The starting design was a nanobody, a single antibody variable domain, modelled against a TOBE domain-containing protein from Bradyrhizobium. All structures and effects on binding described here were computed, not measured, and reflect how a structure prediction model judged each interface.

Target sequence: MAEFIGESNLICGRVTGGGRITMTGNRSIAVPAGAWDEGSELTLMVRPEKIRLAGAHDTVADGVNDLSGEVASVSFVGGMTRVTVKVENSLTITAKMMSERAESRVQPGAPVRLCWSPTDMVVLKE

Starting nanobody: EVQLVESGGGVVQPGGSLRLSCVASRIIVSSHTMAWYRQTPGNQRDWLATITSSGSLYYADSVKGRFTVSRDNAKNTVYLQMNSLRPEDTALYYCRDLNNFYWGQGTLVTVSS

In silico complex, binder last:
């Protein structure tokens, strides 16, 4: 097992082709390149530091994951701002950023977009 | 275009109460996440409370237990009930549509004896 010090986000889904998985709730994300069998389940990890929060009007590059959610909590830890985002009733994703980069509009209840590169994900299971 | 109009501000004694209103046009407030903020001169706007489209409520620690956010769908209006007011609550109060990042013009609350 790789030594992941600190917090990790786990995302599970079923391979649906084209380098993508589909999660519960029919949301789809891009995953790291690989020879994935369609219909198989993958468990992937992405570190909170790799996730960016975007607003409704921000442009997101092609190929970057873009997942809508609601801010559940905002906390400060050692100069970092930790934002917990509810995506589904069963899926919560955490983002961490330096506090001087945190948007003042990111408050509990706010709608946000979670953005990250599929290349920052690590596949843990089939 | 979306417009948000705050009202209900005024002068009140410490310990008193006020209810602020935010009337929206060109959006349906029950379908949006709406929030209240306040600002004192020379400072950033501080978040106070949020009511989401699903009805979930969130409060800043500084106002929890004293302020209540609510809405009246028939009037397309979001409210901020402010109780046990203190001099440090003196500020310009704004409502905001967090889905589209629209701001109102603000309503002034002054708490002084």
């Amino acid at each position: 097992m790789a030594e992941f010090i600190g917090e990790s986000n786990l995302i599970c889904g079923r391979v649906t082709g084209g380098g993508r998985i589909t999660m519960t709730g029919n949301r789809s994300i891009a995953v790291p390149a690989g020879a994935w069998d369609e219909g198989s389940e993958l468990t992937l990890m992405v570190r909170p530091e790799k996730i960016r929060l975007a607003g409704a009007h921000d442009t997101v590059a092609d190929g970057v994951n873009d997942l809508s959610g609601e801010v559940a909590s905002v906390s400060f830890v050692g100069g970092m701002t930790r934002v917990t985002v509810k995506v589904e009733n069963s899926l919560t994703i955490t983002a961490k950023m330096m506090s001087e980069r945190a948007e003042s509009r990111v408050q509990p209840g706010a709608p946000v977009r979670l953005c990250w590169s599929p290349t920052d994900m690590v596949v843990l299971k089939e | 275009e979306v417009q948000l109009v705050e009202s209900g501000g005024g002068v009140v004694q410490p310990g008193g109460s006020l209810r602020l209103s935010c009337v929206a046009s060109r959006i349906i407030v029950s379908s949006h996440t709406m929030a209240w903020y306040r600002q004192t001169p020379g400072n950033q706007r501080d978040w106070l409370a949020t009511i989401t489209s699903s009805g979930s409520l969130y409060y800043a620690d500084s106002v929890k237990g004293r302020f209540t956010v609510s809405r009246d769908n028939a009037k397309n209006t979001v409210y901020l009930q402010m109780n046990s007011l203190r001099p440090e609550d003196t500020a310009l109060y704004y409502c905001r549509d967090l889905n589209n990042f629209y701001w109102g013009q603000g309503t002034l609350v002054t708490v002084s004896s």

Residues are numbered sequentially along each chain, not by an antibody scheme. The nanobody lay across a target loop and the beginning of the next strand, from R105 to P111. In its first binding loop, CDR1, T33 rested on the target's P111, while framework residue W47 covered the target's Q107 and P108. In CDR2, T50 hydrogen-bonded to the backbone of P108, T50 and T52 lay against G109, and Y58 spanned P108 and G109 while hydrogen-bonding to E70 and K86. From CDR3, R96 met the target's R105, L98 met A110, and F101 met H57 and R105.

Each round made one or two replacements in the reference, meaning the best design up to that point.

## Round 1: T33S

T33S removed a methyl group from the CDR1 threonine that rested on the target's P111. Where this replacement was made, the predicted affinity climbed sharply.

S33 hydrogen-bonded to the backbone of the target's G109. Elsewhere, the binder's Y37 and R96 gained hydrogen bonds to the target's S104, and L98 reached R105. The smaller side chain probably let the nanobody settle more closely while keeping a hydroxyl for the exposed backbone. This variant became the reference.

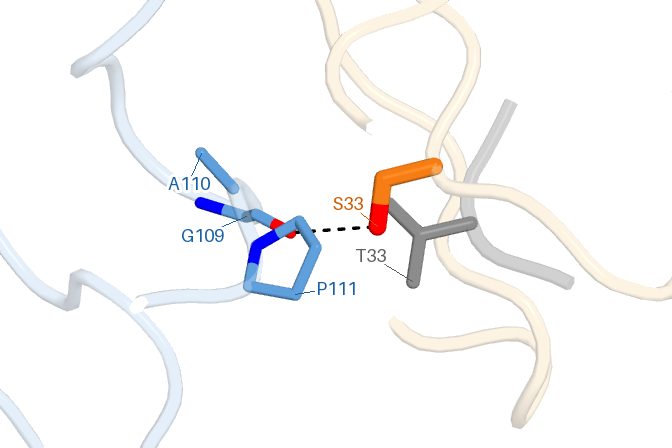
T33S beside the target's G109, A110 and P111, with the old side chain in gray, the new one in orange and target residues in blue. These views use one predicted model apiece and draw its polar contacts as dashes; the description keeps to bonds found in a majority of the models.

## Round 2: S56G

S56G removed the side chain of a CDR2 serine that only grazed the target's E70. In this variant, the binder's predicted hold on the target was essentially unchanged.

G56 made no lasting contact, and the binder's Y37 lost its packing against the target's Q107. Neither contact appeared to matter much. The reference kept S56.

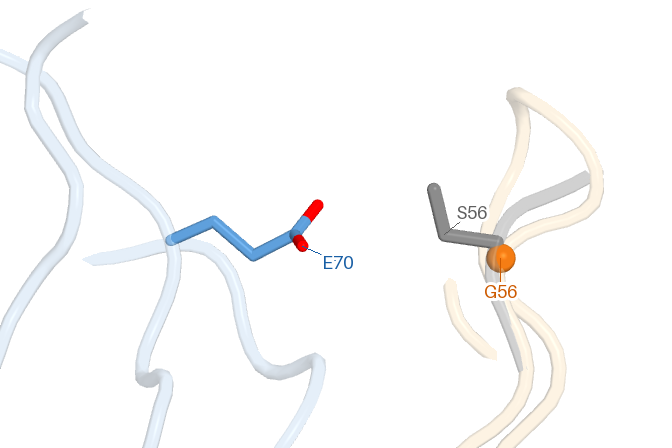
S56G near the target's E70.

## Round 3: S30R and L98I

S30R put arginine at a CDR1 position with no regular target contact, and L98I reshaped the CDR3 leucine lying against the target's R105 and A110. After these replacements, the predicted affinity was much lower.

No reliable binding pose emerged, and both were discarded. Isoleucine branches nearer the backbone than leucine and may have fitted poorly, although the arginine could also have been responsible.

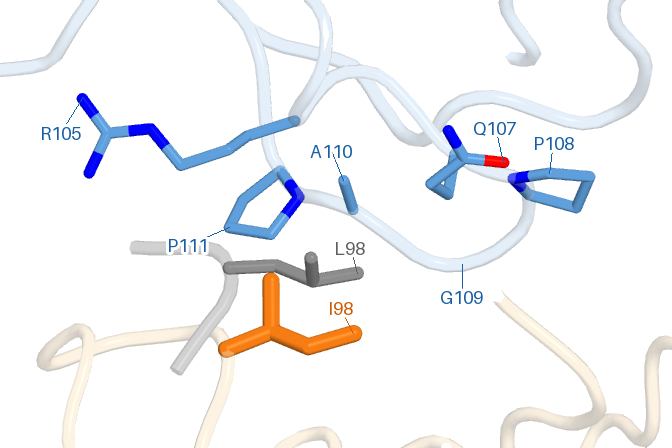
L98I beside the target's R105 and Q107 through P111.

## Round 4: S56G and R96P

S56G again removed the serine near the target's E70. R96P replaced the CDR3 arginine that hydrogen-bonded to the target's S104 and lay along R105. Relative to the reference, modelled binding deteriorated severely.

The model could not place this variant with confidence, and it was dropped. Since S56G had been tolerated alone, the difficulty probably involved proline, which restricts the backbone, in this particular sequence context.

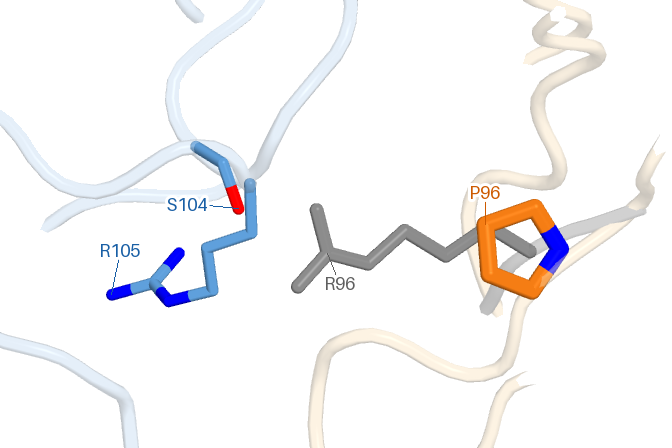
R96P laid onto the reference pose, beside the target's S104 and R105.

## Round 5: S56R and L98V

S56R introduced a long, positive side chain where serine had brushed the target's E70, and L98V shortened the leucine against R105 and A110. With both replacements, the complex was expected to form far less readily.

There was no dependable pose in which to look for a salt bridge to E70. Valine may have lacked leucine's reach, but the two effects could not be separated. Neither replacement was kept.

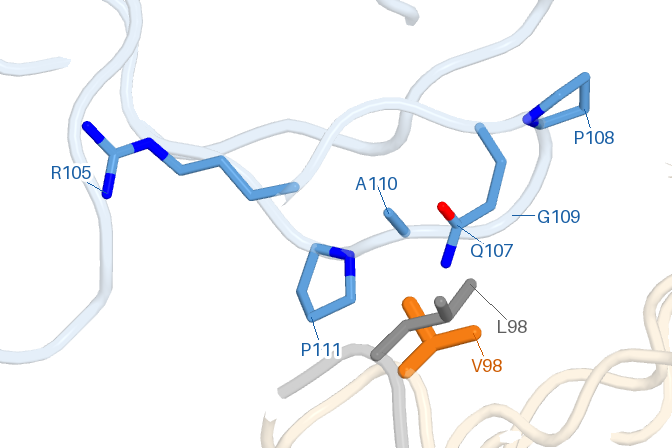
L98V beside the target's R105 and Q107 through P111.

## Round 6: R96P and N99T

R96P again removed the arginine engaging the target's S104 and R105, this time alongside N99T, which replaced a CDR3 asparagine resting on P111. Owing to this pair, the predicted complex strengthened.

P96 had no persistent target contact, and T99 only skimmed the target's A56, R105 and P111. However, the binder's N100 gained a hydrogen bond to H57 and F101 reached S104, while Y37 left Q107. The benefit may therefore have come from a reshaped CDR3 that presented neighboring residues better. Neither replacement could be credited alone, and the contrast with round 4 suggested that proline's effect depended on its partner. Both joined T33S in the reference.

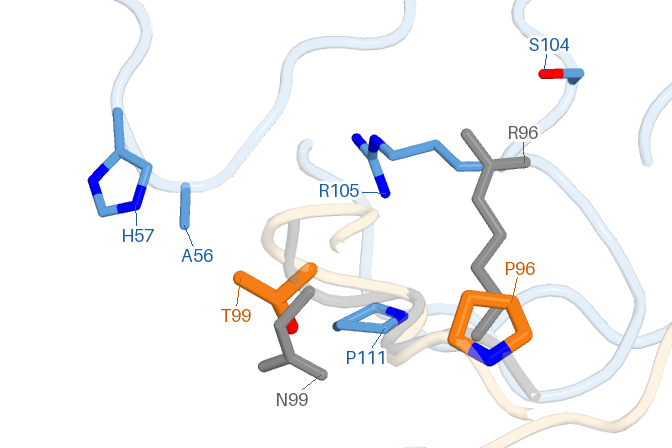
N99T and R96P with the target's A56, H57, S104, R105 and P111.

## Round 7: S31L

S31L placed a larger, hydrophobic residue at a CDR1 position that had no sustained contact with the target. Where leucine was introduced, the predicted affinity fell steeply.

No trustworthy pose remained, and S31 was retained. The contacts did not explain the loss, though a disturbance of the CDR1 conformation was one possibility.

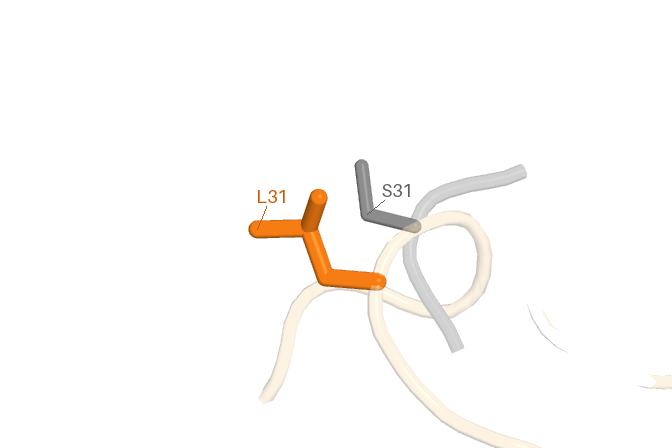
S31L, with no target residue close enough to be drawn.

## Round 8: T52S

T52S trimmed the CDR2 threonine lying against the target's G109. In the T52S variant, the modelled hold on the target stayed about the same.

S52 still touched G109, and both it and the binder's S54 now hydrogen-bonded to the target's E70. Such bonds may add little at a surface where water is an equally good partner. The reference kept T52.

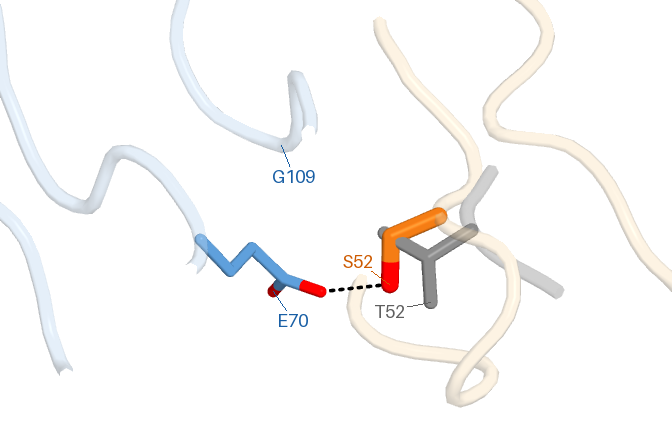
T52S beside the target's E70 and G109.

## Round 9: T99L

T99L enlarged the CDR3 residue that lightly touched the target's A56, R105 and P111. After this replacement, the computed affinity was far lower.

The variant had no convincing pose and was set aside. Asparagine and threonine had both been accommodated here, so the position seemed to prefer a compact, polar side chain. Leucine may have crowded the site or altered the loop.

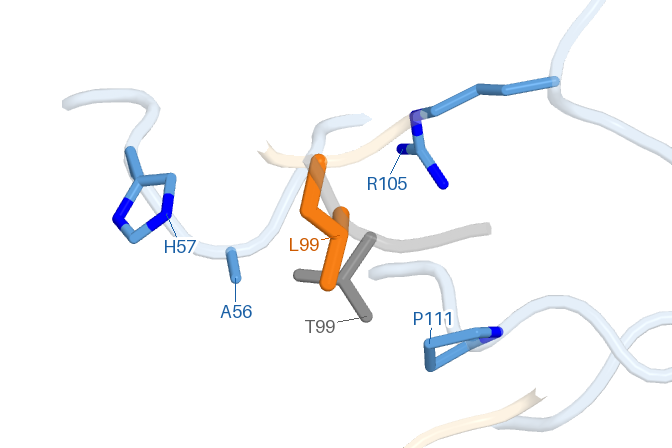
T99L laid onto the reference pose, among the target's A56, H57, R105 and P111.

## Round 10: Y58A and F101T

Y58A removed the CDR2 tyrosine that hydrogen-bonded to the target's E70 and K86 and lay against E70, P108 and G109. F101T removed the CDR3 ring covering S104 and R105. Compared with the reference, predicted binding deteriorated greatly.

The model found no secure arrangement, and the pair was rejected. Small side chains probably could not replace these broad aromatic surfaces, although each one's share of the loss was unknown.

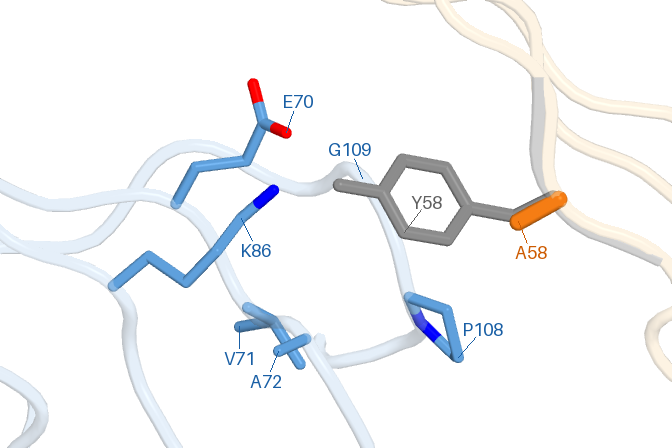
Y58A laid onto the reference pose, with the target's E70, V71, A72, K86, P108 and G109.

## Round 11: S33H and Y58V

S33H put a ring in place of the serine bonded to the target's G109 backbone. Y58V substituted a short hydrophobic residue for the tyrosine reaching E70 and K86. With these replacements, the complex was predicted to form much less readily.

The pose became uncertain, and neither was carried forward. Histidine may have been too bulky where serine had outperformed threonine, and valine could not supply tyrosine's hydrogen bonds. Either might have sufficed.

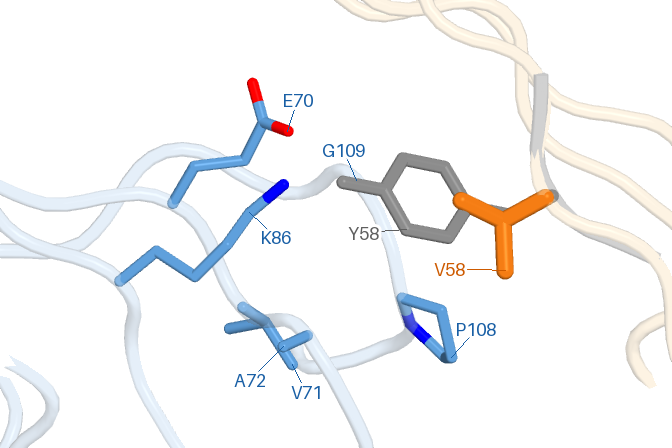
Y58V laid onto the reference pose, with the target's E70, V71, A72, K86, P108 and G109.

## Round 12: F101W

F101W enlarged the aromatic ring resting on the target's S104 and R105. Owing to this replacement, the modelled complex weakened.

W101 kept the R105 contact but not the one with S104. The binder's Y37 also lost its hydrogen bond to the S104 backbone, and L98 lost both its packing and its backbone hydrogen bond with R105. The larger ring apparently displaced its neighbors from the target loop, so F101 stayed.

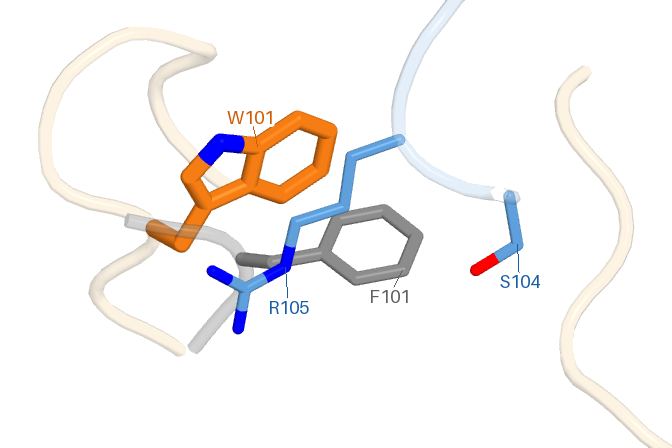
F101W beside the target's S104 and R105.

## Round 13: Y58F and L98I

Y58F removed the hydroxyl from the tyrosine bonded to the target's E70 and K86, while L98I altered the leucine against R105 and A110. Where both were made, the expected affinity dropped sharply.

No credible pose was obtained, and the reference stood. Losing the tyrosine's hydrogen bonds was a plausible cause, but L98I had also been present in the loss of round 3, so the hydroxyl's importance remained unproven.

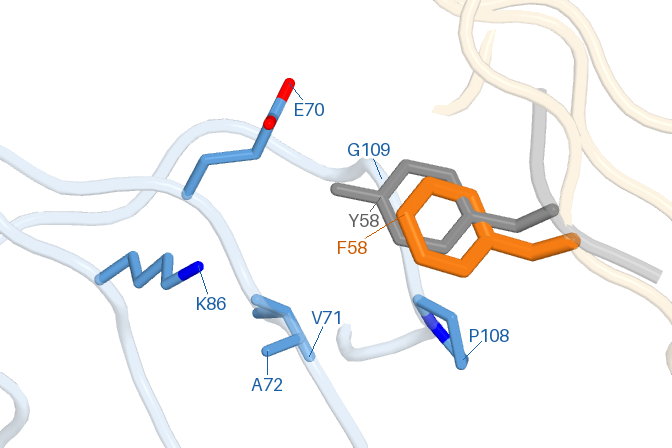
Y58F with the target's E70, V71, A72, K86, P108 and G109.

## Round 14: S56P and F101I

S56P introduced proline at the edge of the target's E70, and F101I exchanged the ring over S104 and R105 for a branched aliphatic group. In this variant, the binder's predicted hold was weaker.

P56 made no consistent contact, and I101 touched only R105. The binder also lost the packing of Y58 on E70 and the hydrogen bonds from L98 to R105 and from N100 to H57. Isoleucine may have supported CDR3 less well, while proline may have shifted CDR2. Both were discarded.

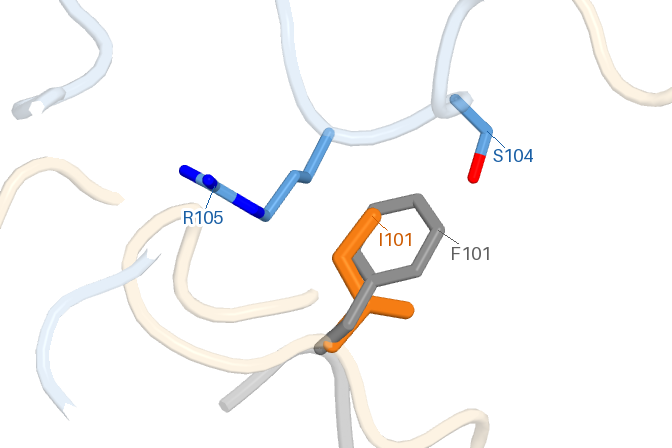
F101I beside the target's S104 and R105.

## Round 15: Y58G and F101S

Y58G eliminated the side chain spanning the target's E70, K86, P108 and G109, and F101S left a small polar residue facing S104 and R105. After these replacements, the predicted affinity was much lower.

As in round 10, removing both rings left no reliable pose, probably because too much packing surface had gone. The reference was unchanged.

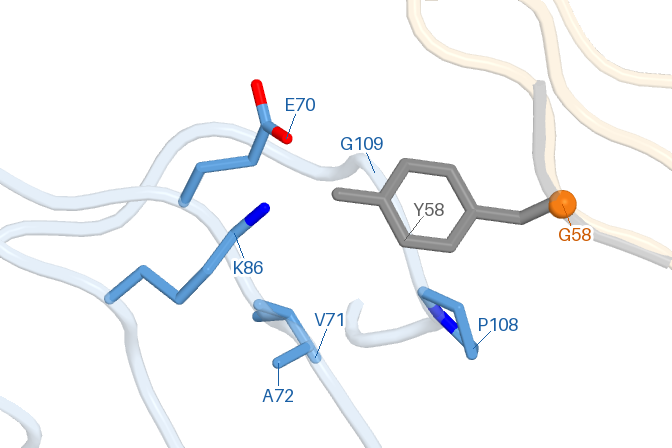
Y58G laid onto the reference pose, with the target's E70, V71, A72, K86, P108 and G109.

## Round 16: T50I and L98F

T50I removed the hydroxyl of the CDR2 threonine that bonded to the target's P108 backbone and touched G109. L98F enlarged the leucine against R105 and A110. Relative to the reference, computed binding deteriorated markedly.

The model could not settle on a pose, and the pair was dropped. An unsatisfied target backbone group, crowding by phenylalanine, or both could have accounted for this.

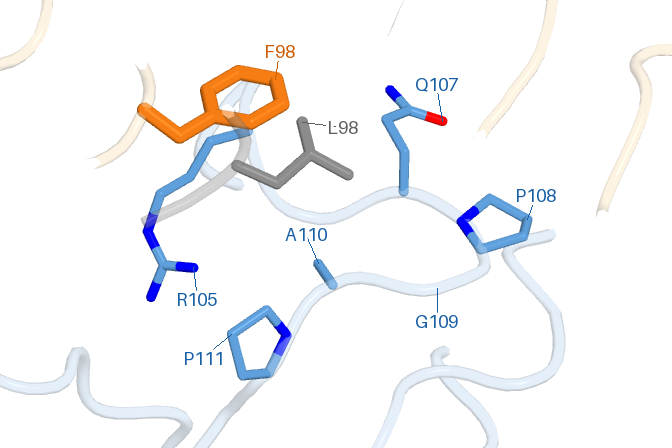
L98F laid onto the reference pose, beside the target's R105 and Q107 through P111.

## Round 17: T52S and N100L

T52S again trimmed the threonine on the target's G109, and N100L replaced the CDR3 asparagine hydrogen-bonded to H57. With this pair, the complex was expected to form less readily.

S52 and S54 again bonded to the target's E70, and Y58 reached A72. However, L100 made no stable contact, Y37 lost its bond to S104, and L98 separated from R105. Because T52S alone had been neutral, the likelier cause was N100L, whose side chain could not hydrogen-bond to histidine. Neither was kept.

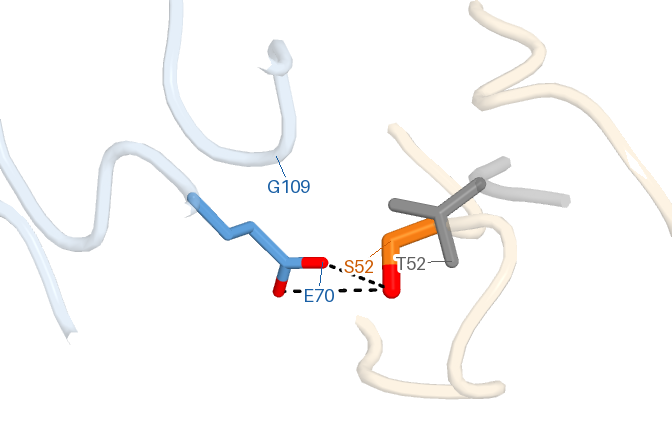
T52S beside the target's E70 and G109.

## Round 18: L98D

L98D introduced a negative charge where leucine packed against the target's R105 and A110 and formed a backbone hydrogen bond with R105. Owing to this replacement, the predicted complex weakened drastically.

No confident placement was found despite the nearby positive arginine, and L98 was retained. This single replacement suggested that the site needed nonpolar packing more than an opposite charge. The earlier losses involving isoleucine, valine and phenylalanine hinted that shape mattered too.

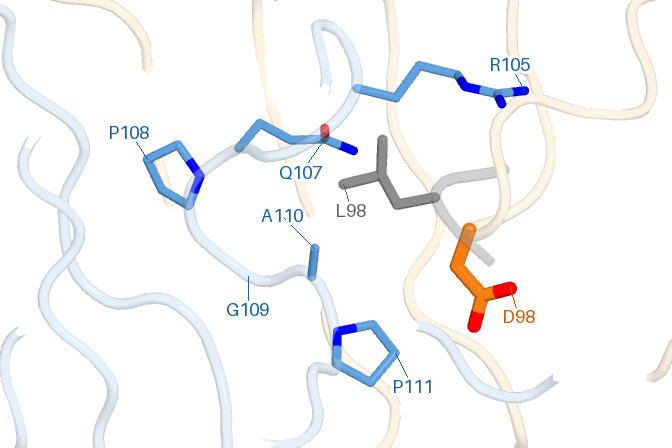
L98D beside the target's R105 and Q107 through P111.

## Round 19: N100D

N100D converted the amide bonded to the target's H57 into a carboxylate of similar size. Where this replacement was made, the predicted affinity was essentially preserved.

D100 kept the hydrogen bond to H57. Taken with round 17, this suggested that a hydrogen-bonding partner mattered more here than charge. The reference kept N100.

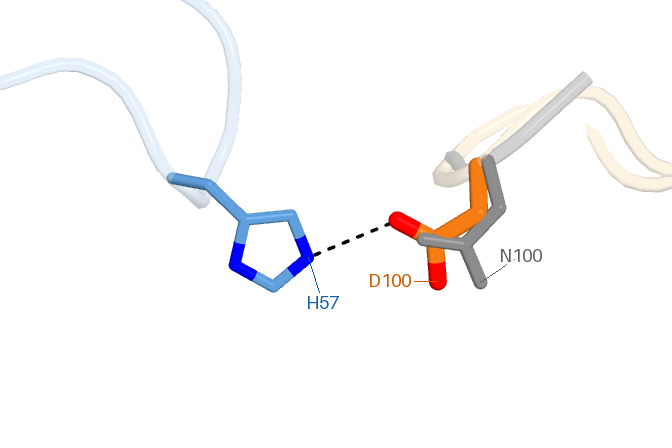
N100D beside the target's H57.

## What the predictions favored

The best design overall was the reference established in round 6, carrying T33S, R96P and N99T. Its interface was modelled with confidence, and its predicted binding was far better than that of the starting design.

Final nanobody: EVQLVESGGGVVQPGGSLRLSCVASRIIVSSHSMAWYRQTPGNQRDWLATITSSGSLYYADSVKGRFTVSRDNAKNTVYLQMNSLRPEDTALYYCPDLTNFYWGQGTLVTVSS

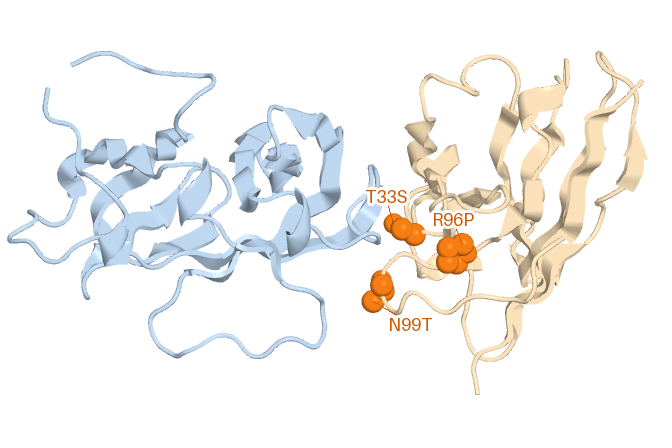
The final complex, with the target in pale blue, the binder in pale orange and the side chains that differ from the start as orange spheres.

The predictions favored a binder that followed the target's S104 to P111 segment closely and satisfied its exposed backbone. Hydroxyl groups suited this task, with the binder's S33 bonding to G109, T50 to P108 and Y37 to S104. Of these positions, only 33 was tested alone, and serine was clearly preferred to threonine.

Around those bonds, the models favored fitted hydrophobic surfaces: the binder's W47 over Q107 and P108, L98 against R105 and A110, and F101 over S104 and R105. Y58 combined ring packing with hydrogen bonds to the target's E70 and K86, and every variant lacking it fared much worse, although each carried a second replacement. The target's H57 was best met by a short polar partner, asparagine or aspartate, at binder position 100, in a CDR3 containing P96 and T99 together.

The predictions argued against a negative charge at binder position 98, a larger ring at 101, and leucine at 31, 99 or, probably, 100. Serine at 52 and glycine at 56 were each tolerated alone, but extra hydrogen bonds to the target's E70 brought no predicted gain.